# Side-chain replacements in a minibinder against Sm protein F

The target is Sm protein F from sordariomyceta.

Target sequence: MSFVPINPRPFLQNLVNEEVIIRLKWGGQTEYKGKLVSIDSYMNIQLSGAEEWIDSEMTSTLGQVLIRCNNVLYISAAQIKKEEDDTKMEG

Starting binder, 72 residues: GKFKKIYLDENISFVVYEDKNKKIVLEIQGGRVRLYVFDKDGRFVRIYNFDKDEISQEKLEDFVEEIIKELQ

Predicted starting complex, target first:
Amino acid sequence: MSFVPINPRPFLQNLVNEEVIIRLKWGGQTEYKGKLVSIDSYMNIQLSGAEEWIDSEMTSTLGQVLIRCNNVLYISAAQIKKEEDDTKMEG
Amino acid sequence: GKFKKIYLDENISFVVYEDKNKKIVLEIQGGRVRLYVFDKDGRFVRIYNFDKDEISQEKLEDFVEEIIKELQ
């Protein structure tokens, strides 16, 4: 799983069934969070259980979402990375 | 960390930046430019997706530095 890929395209399929966050290219910091159902080599994306988040606030629950690759800025792991250290147990 | 300026070829993926905490891989295939970001354990963090028209090579280098700052 860790590697320096010359062609990382097969890596996209490893994300299927994982919880992911899709960030859109246009403003407003729009993200979709959900389970990755499918992704093709162009990064056309289908999510299930999808939530819409704008400026870090949930604005809608959408269920199934299709995201055209031209709108995708990034796909990110949904595991808590940024706030994991801030989520102190006794905090 | 080590930053590597890579002269582009349309069908080649390159390591763009690597240190002990993260690795960023540049993929350029046809009209697509992608940055794959992995942490120190090789776990997937993020994949950025651009059309070649959206970003120049110089701006790619600047963007990589921006990502590195955000991930610290």

All structures and binding outcomes here are predictions, with no affinity measurements behind them.

Design 1. The starting binder, our first parent, receives three replacements: glutamate 27 to alanine, arginine 34 to valine and valine 45 to glycine. Glu27 touches target Pro8, while Arg34 and Val45 hydrogen-bond to target Ser41/Tyr42 and Ser76/Ala77, respectively. Computed binding goes down sharply. The binder shifts, keeping only the Ala77 link among these. Short side chains probably cannot span the gaps, and glycine may loosen the strand.

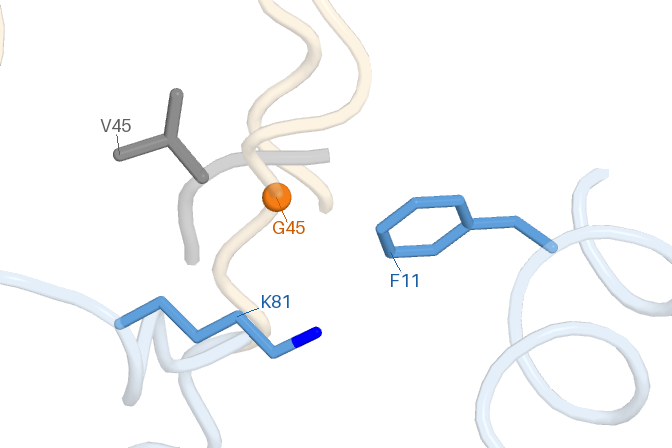
Valine 45 to glycine near target Phe11 and Lys81, with the old side chain gray, the new one orange and target residues blue. In every panel, a dashed line is a polar contact in that particular model; the description keeps to bonds found in a majority of the models.

Design 2. The replacements are lysine 23 to leucine, arginine 46 to asparagine and phenylalanine 50 to tyrosine. Lys23 has no steady contact, Arg46 lies against target Tyr74 and Ser76, and Phe50 meets target Leu73. The combination is computed to be highly unfavorable. No reliable complex emerges, so contacts cannot explain why.

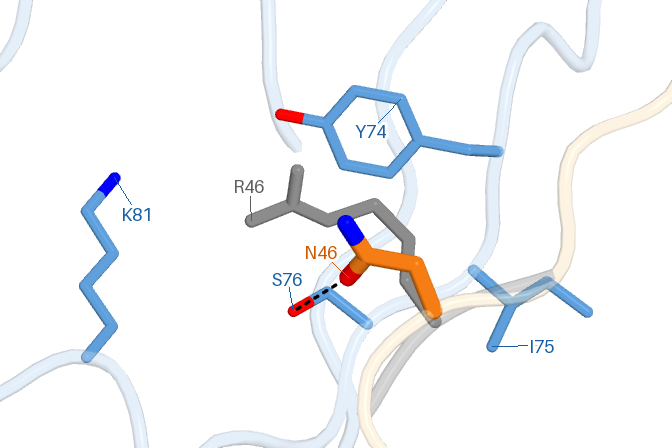
Arginine 46 to asparagine near target Tyr74 and Ser76.

Design 3. Glutamate 27 goes to aspartate, phenylalanine 38 to methionine and tyrosine 48 to arginine. The originals touch target Pro8, Phe11 and Tyr74, respectively. This is predicted to diminish binding greatly. Those contacts survive, but the binder moves and its Ile47 leaves target Phe11. Flexible chains may position it less well than rings.

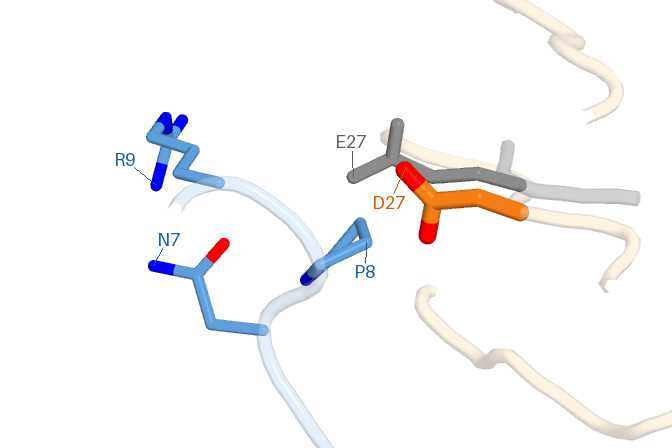
Glutamate 27 to aspartate near target Pro8 and Arg9.

Design 4. Here we have glutamate 27 to isoleucine, phenylalanine 38 to tyrosine and arginine 46 to serine, at positions facing target Pro8, Phe11 and Tyr74/Ser76. The set is expected to hurt badly. The binder's placement is uncertain, leaving the cause open.

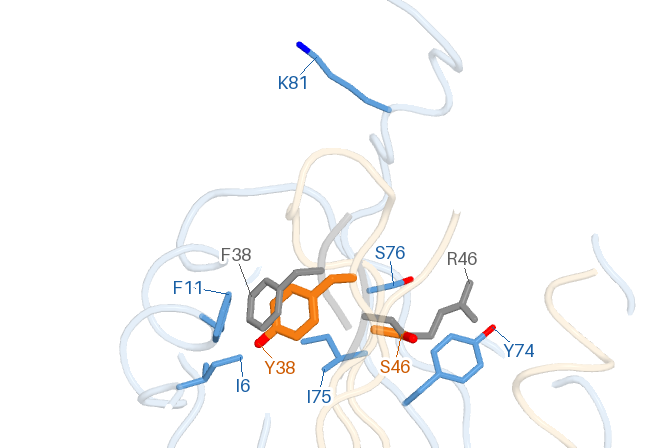
Arginine 46 to serine and phenylalanine 38 to tyrosine near target Phe11, Tyr74 and Ser76.

Design 5. Valine 25 goes to isoleucine, arginine 34 to leucine and tyrosine 36 to phenylalanine. Val25 lacks a steady partner, Arg34 bonds to the target backbone at Ser41 and Tyr42, and Tyr36 touches target Pro8. Computed binding goes down. Ile25 reaches target Val4 and Phe36 retains its partner, but leucine cannot make arginine's hydrogen bonds, a plausible cost. Binder Ile47 also loses packing.

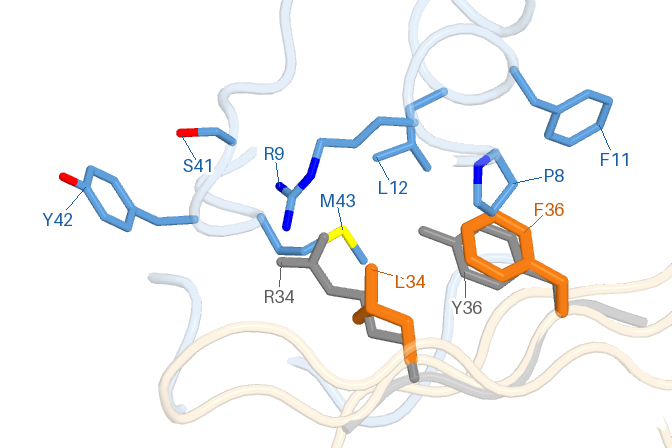
Arginine 34 to leucine and tyrosine 36 to phenylalanine near target Pro8, Ser41 and Tyr42.

Design 6. The replacements are valine 15 to glutamate, arginine 46 to leucine and isoleucine 47 to valine. Val15 makes no lasting contact. On the fourth strand, Arg46 covers target Tyr74 and Ser76, and Ile47 touches target Phe11, Met43 and Ile75. The predicted effect is strongly unfavorable. In a shifted complex, Leu46 keeps only Ser76 and Val47 only Ile75. Thinner packing along this strand may be responsible.

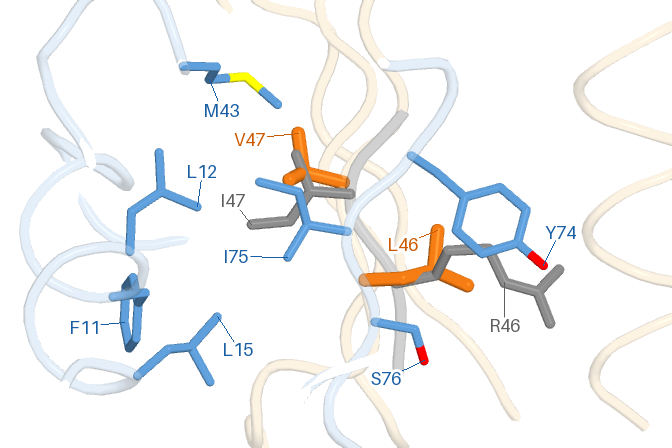
Isoleucine 47 to valine and arginine 46 to leucine near target Met43, Tyr74 and Ile75.

Design 7. Lysine 23 goes to aspartate, arginine 32 to isoleucine and arginine 46 to asparagine. Arg32 touches target Tyr42, close to the like-charged target Arg9, and Arg46 rests on target Tyr74 and Ser76. Computed binding falls steeply, with no dependable arrangement. Every replacement of Arg46 has accompanied a large loss, suggesting that its length matters, though none isolates it.

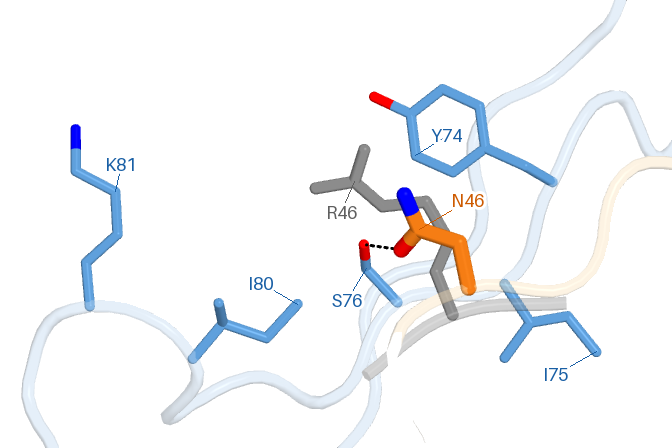
Arginine 46 to asparagine near target Tyr74, Ser76 and Ile80.

Design 8. This design combines glutamate 27 to aspartate, tyrosine 48 to alanine and aspartate 51 to asparagine. Glu27 and Tyr48 touch target Pro8 and Tyr74, while Asp51 grazes target Lys25. The changes are expected to hurt. Asp27 forms a salt bridge with target Arg9, but the binder shifts and loses hydrogen bonds through its Arg34 and Val45. Ala48 still meets target Tyr74, presumably with much less surface.

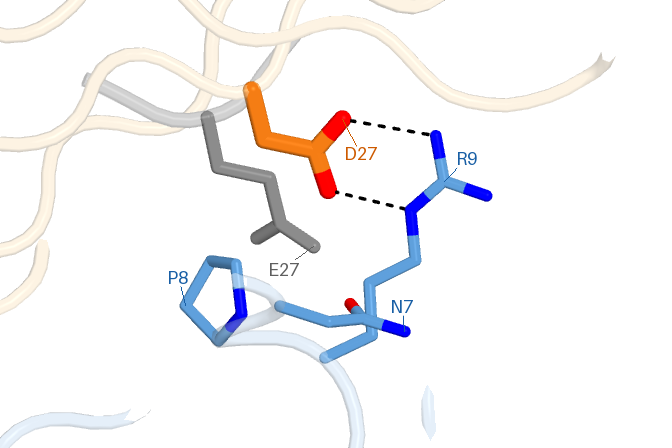
Glutamate 27 to aspartate near target Asn7, Pro8 and Arg9.

Design 9. Valine 45 goes to methionine, asparagine 49 to aspartate and glutamate 54 to glutamine. Val45 bonds to target Ser76 and Ala77, Asn49 to the target backbone at Cys69, Val72 and Leu73, and Glu54 pairs with target Lys25. A large drop in binding is predicted. No trustworthy complex results, but aspartate lacks asparagine's side-chain hydrogen-bond donor and glutamine cannot form a salt bridge; either could contribute.

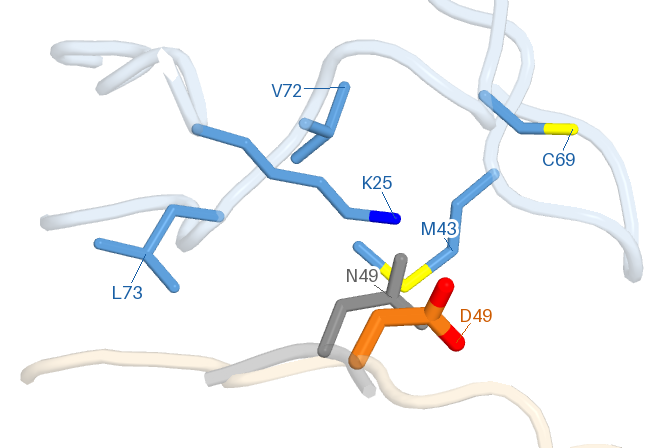
Asparagine 49 to aspartate near target Cys69, Val72 and Leu73.

Design 10. Next come glutamate 27 to lysine, phenylalanine 44 to tyrosine and glutamate 54 to tyrosine. The glutamates meet target Pro8 and Lys25, and Phe44, in a loop, contacts target Phe11, Leu15 and Ile75 through Ala77. These are computed to be very unfavorable. The binder finds no convincing position. A hydroxyl may suit the oily patch poorly, and Lys27 could repel target Arg9.

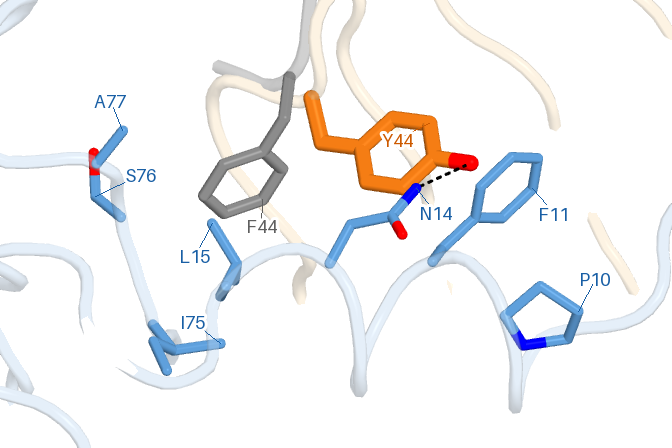
Phenylalanine 44 to tyrosine near target Phe11, Leu15 and Ile75.

Design 11. Valine 15 goes to tryptophan, tyrosine 36 to tryptophan and isoleucine 47 to phenylalanine. Tyr36 touches target Pro8, and Ile47 sits among target Phe11, Met43 and Ile75. Computed binding goes far down. Trp15 finds no partner and Trp36 adds target Leu12 and Met43, but the binder moves, and its residues 44 and 47 both leave target Phe11. The larger rings probably crowd the interface.

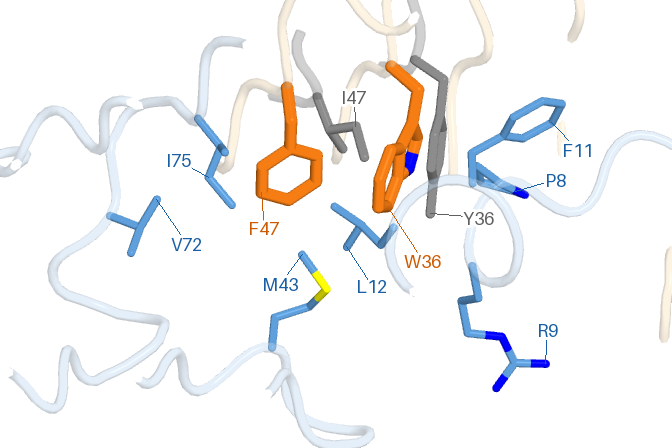
Isoleucine 47 to phenylalanine and tyrosine 36 to tryptophan near target Phe11, Leu12 and Met43.

Design 12. The replacements are glutamate 27 to methionine, glycine 42 to methionine and tyrosine 48 to valine. Glu27 and Tyr48 meet target Pro8 and Tyr74, while Gly42, in a loop, has no steady partner. They are expected to hurt considerably. The complex is too uncertain to show why.

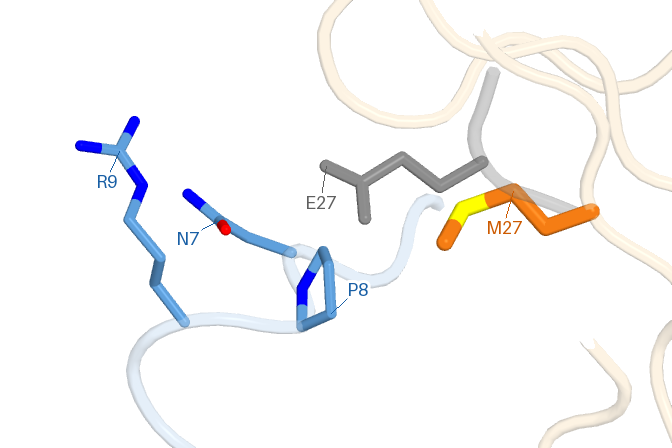
Glutamate 27 to methionine near target Pro8 and Arg9.

Design 13. Arginine 34 goes to glutamate, asparagine 49 to glutamine and phenylalanine 50 to leucine. Arg34 and Asn49 both bond to the target backbone, and Phe50 touches target Leu73. This is predicted to diminish binding severely. Without a credible complex we can only infer that reversing one charge and lengthening an amide spoil those bonds.

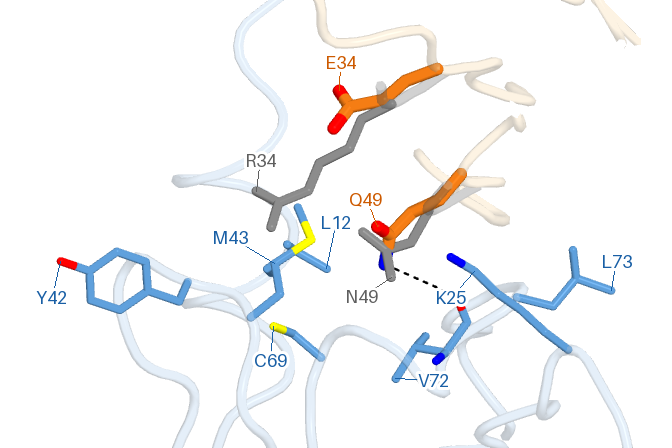
Asparagine 49 to glutamine and arginine 34 to glutamate near target Tyr42, Cys69 and Val72.

Design 14. Glycine 42 goes to methionine, phenylalanine 44 to leucine and isoleucine 47 to valine. Gly42 lacks a partner, while Phe44 and Ile47 share the hydrophobic patch around target Phe11 and Ile75. The set is predicted to boost binding, and this design becomes the parent. Met42 brushes target Ile6 and Phe11. Leu44, Val47 and binder Tyr36 all gain target Leu12, suggesting that the smaller side chains let the target helix settle closer. Met42 and Val47 also appeared in losing designs, so their context evidently matters.

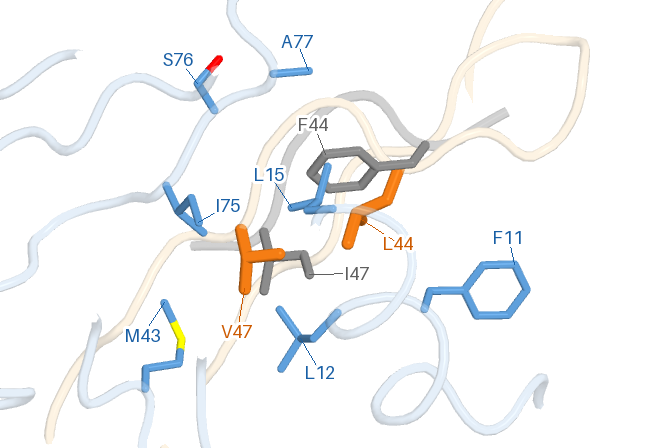
Isoleucine 47 to valine and phenylalanine 44 to leucine near target Phe11, Leu12 and Leu15.

Design 15. The new parent receives glutamate 27 to aspartate, valine 47 to isoleucine and tyrosine 48 to histidine. Glu27 now pairs with target Arg9, Val47 touches target Leu12, Met43 and Ile75, and Tyr48 meets target Tyr74. Computed binding goes down markedly. The salt bridge persists, but Ile47 loses packing with target Ile75, and binder Gln29, Asn49 and Phe50 each lose a contact. Extra bulk at 47 or a smaller ring at 48 may disturb the fit.

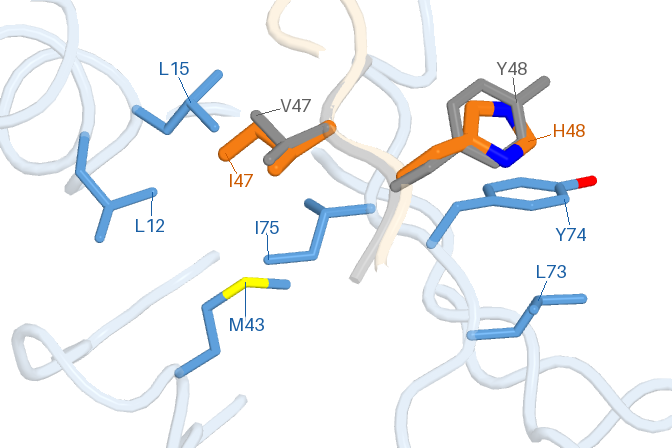
Valine 47 to isoleucine and tyrosine 48 to histidine near target Leu12, Tyr74 and Ile75.

Design 16. Tyrosine 36 goes to phenylalanine, valine 45 to leucine and tyrosine 48 to tryptophan. The originals pack against target Pro8/Leu12, Ile80 and Tyr74, respectively. The combination is computed to be favorable and becomes the parent. Phe36 and Leu45 keep their partners, while Trp48 spans target Leu73 and Tyr74. Broader nonpolar contact is a likely reason, although no replacement is tested alone.

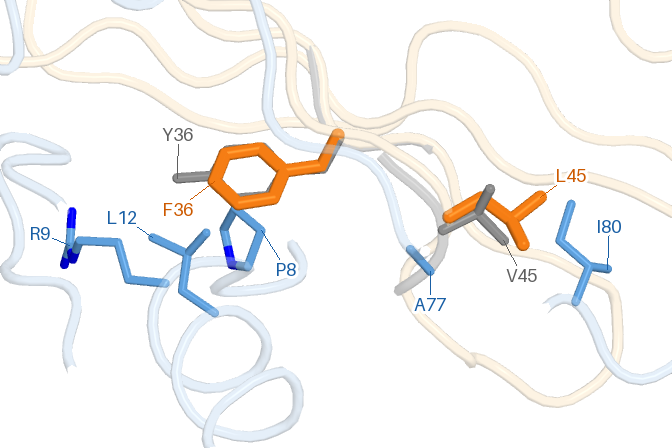
Valine 45 to leucine and tyrosine 36 to phenylalanine near target Pro8, Leu12 and Ile80.

Design 17. Leucine 44 goes to isoleucine, valine 47 to alanine and glutamate 54 to tyrosine. Leu44 touches target Phe11, Leu12 and Leu15, Val47 meets target Leu12, Met43 and Ile75, and Glu54 pairs with target Lys25. These are expected to hurt. Ile44 holds its contacts, but Ala47 keeps only its backbone bond. Tyr54 leaves target Lys25, which pairs with binder Asp51 instead. An underfilled space at 47 probably contributes.

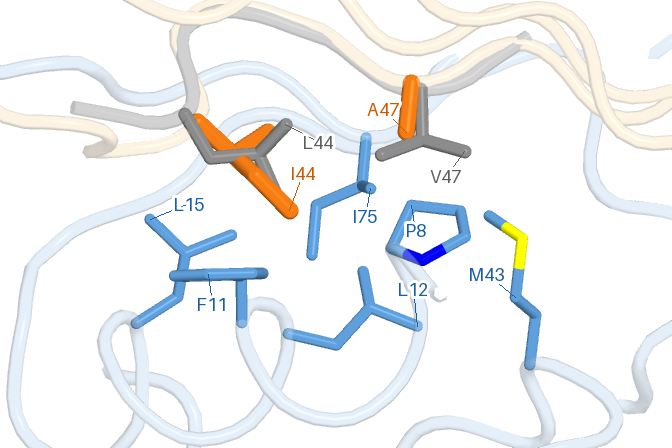
Leucine 44 to isoleucine and valine 47 to alanine near target Leu12, Met43 and Ile75.

The best overall is design 16, carrying Met42, Leu44 and Val47 from design 14 together with Phe36, Leu45 and Trp48. Its interface is modelled with confidence, and its predicted binding is far better than that of the starting binder.

Final sequence: GKFKKIYLDENISFVVYEDKNKKIVLEIQGGRVRLFVFDKDMRLLRVWNFDKDEISQEKLEDFVEEIIKELQ

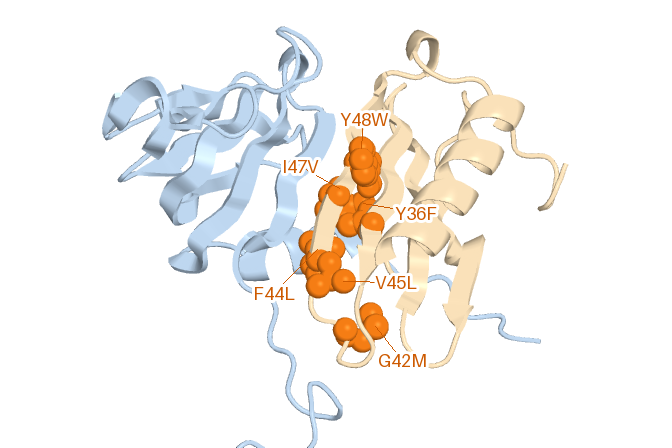
The final complex, with the target pale blue, the binder pale orange and side chains that differ from the start as orange spheres.

The predictions favor a binder whose strand at 45 to 49 pairs, backbone to backbone, with target Leu73 through Ala77. Beside it, the target's hydrophobic patch of Pro8, Phe11, Leu12, Leu15, Met43 and Ile75 prefers phenylalanines at binder 36 and 38, methionine at 42, leucine at 44 and valine at 47. Binder Leu45 covers target Ile80, while Trp48 and Phe50 supply broad rings against the target's Leu73/Tyr74 surface.

The favored polar contacts join binder Arg34 and Asn49 to the target backbone, binder Arg46 to target Ser76, and binder Glu27 and Glu54 to target Arg9 and Lys25. Since replacements always came in groups, each individual preference is an inference. With that caution, the predictions argue against replacing these polar residues, shrinking the ring at 48, placing tryptophan at 36 together with phenylalanine at 47, or cutting 47 back to alanine.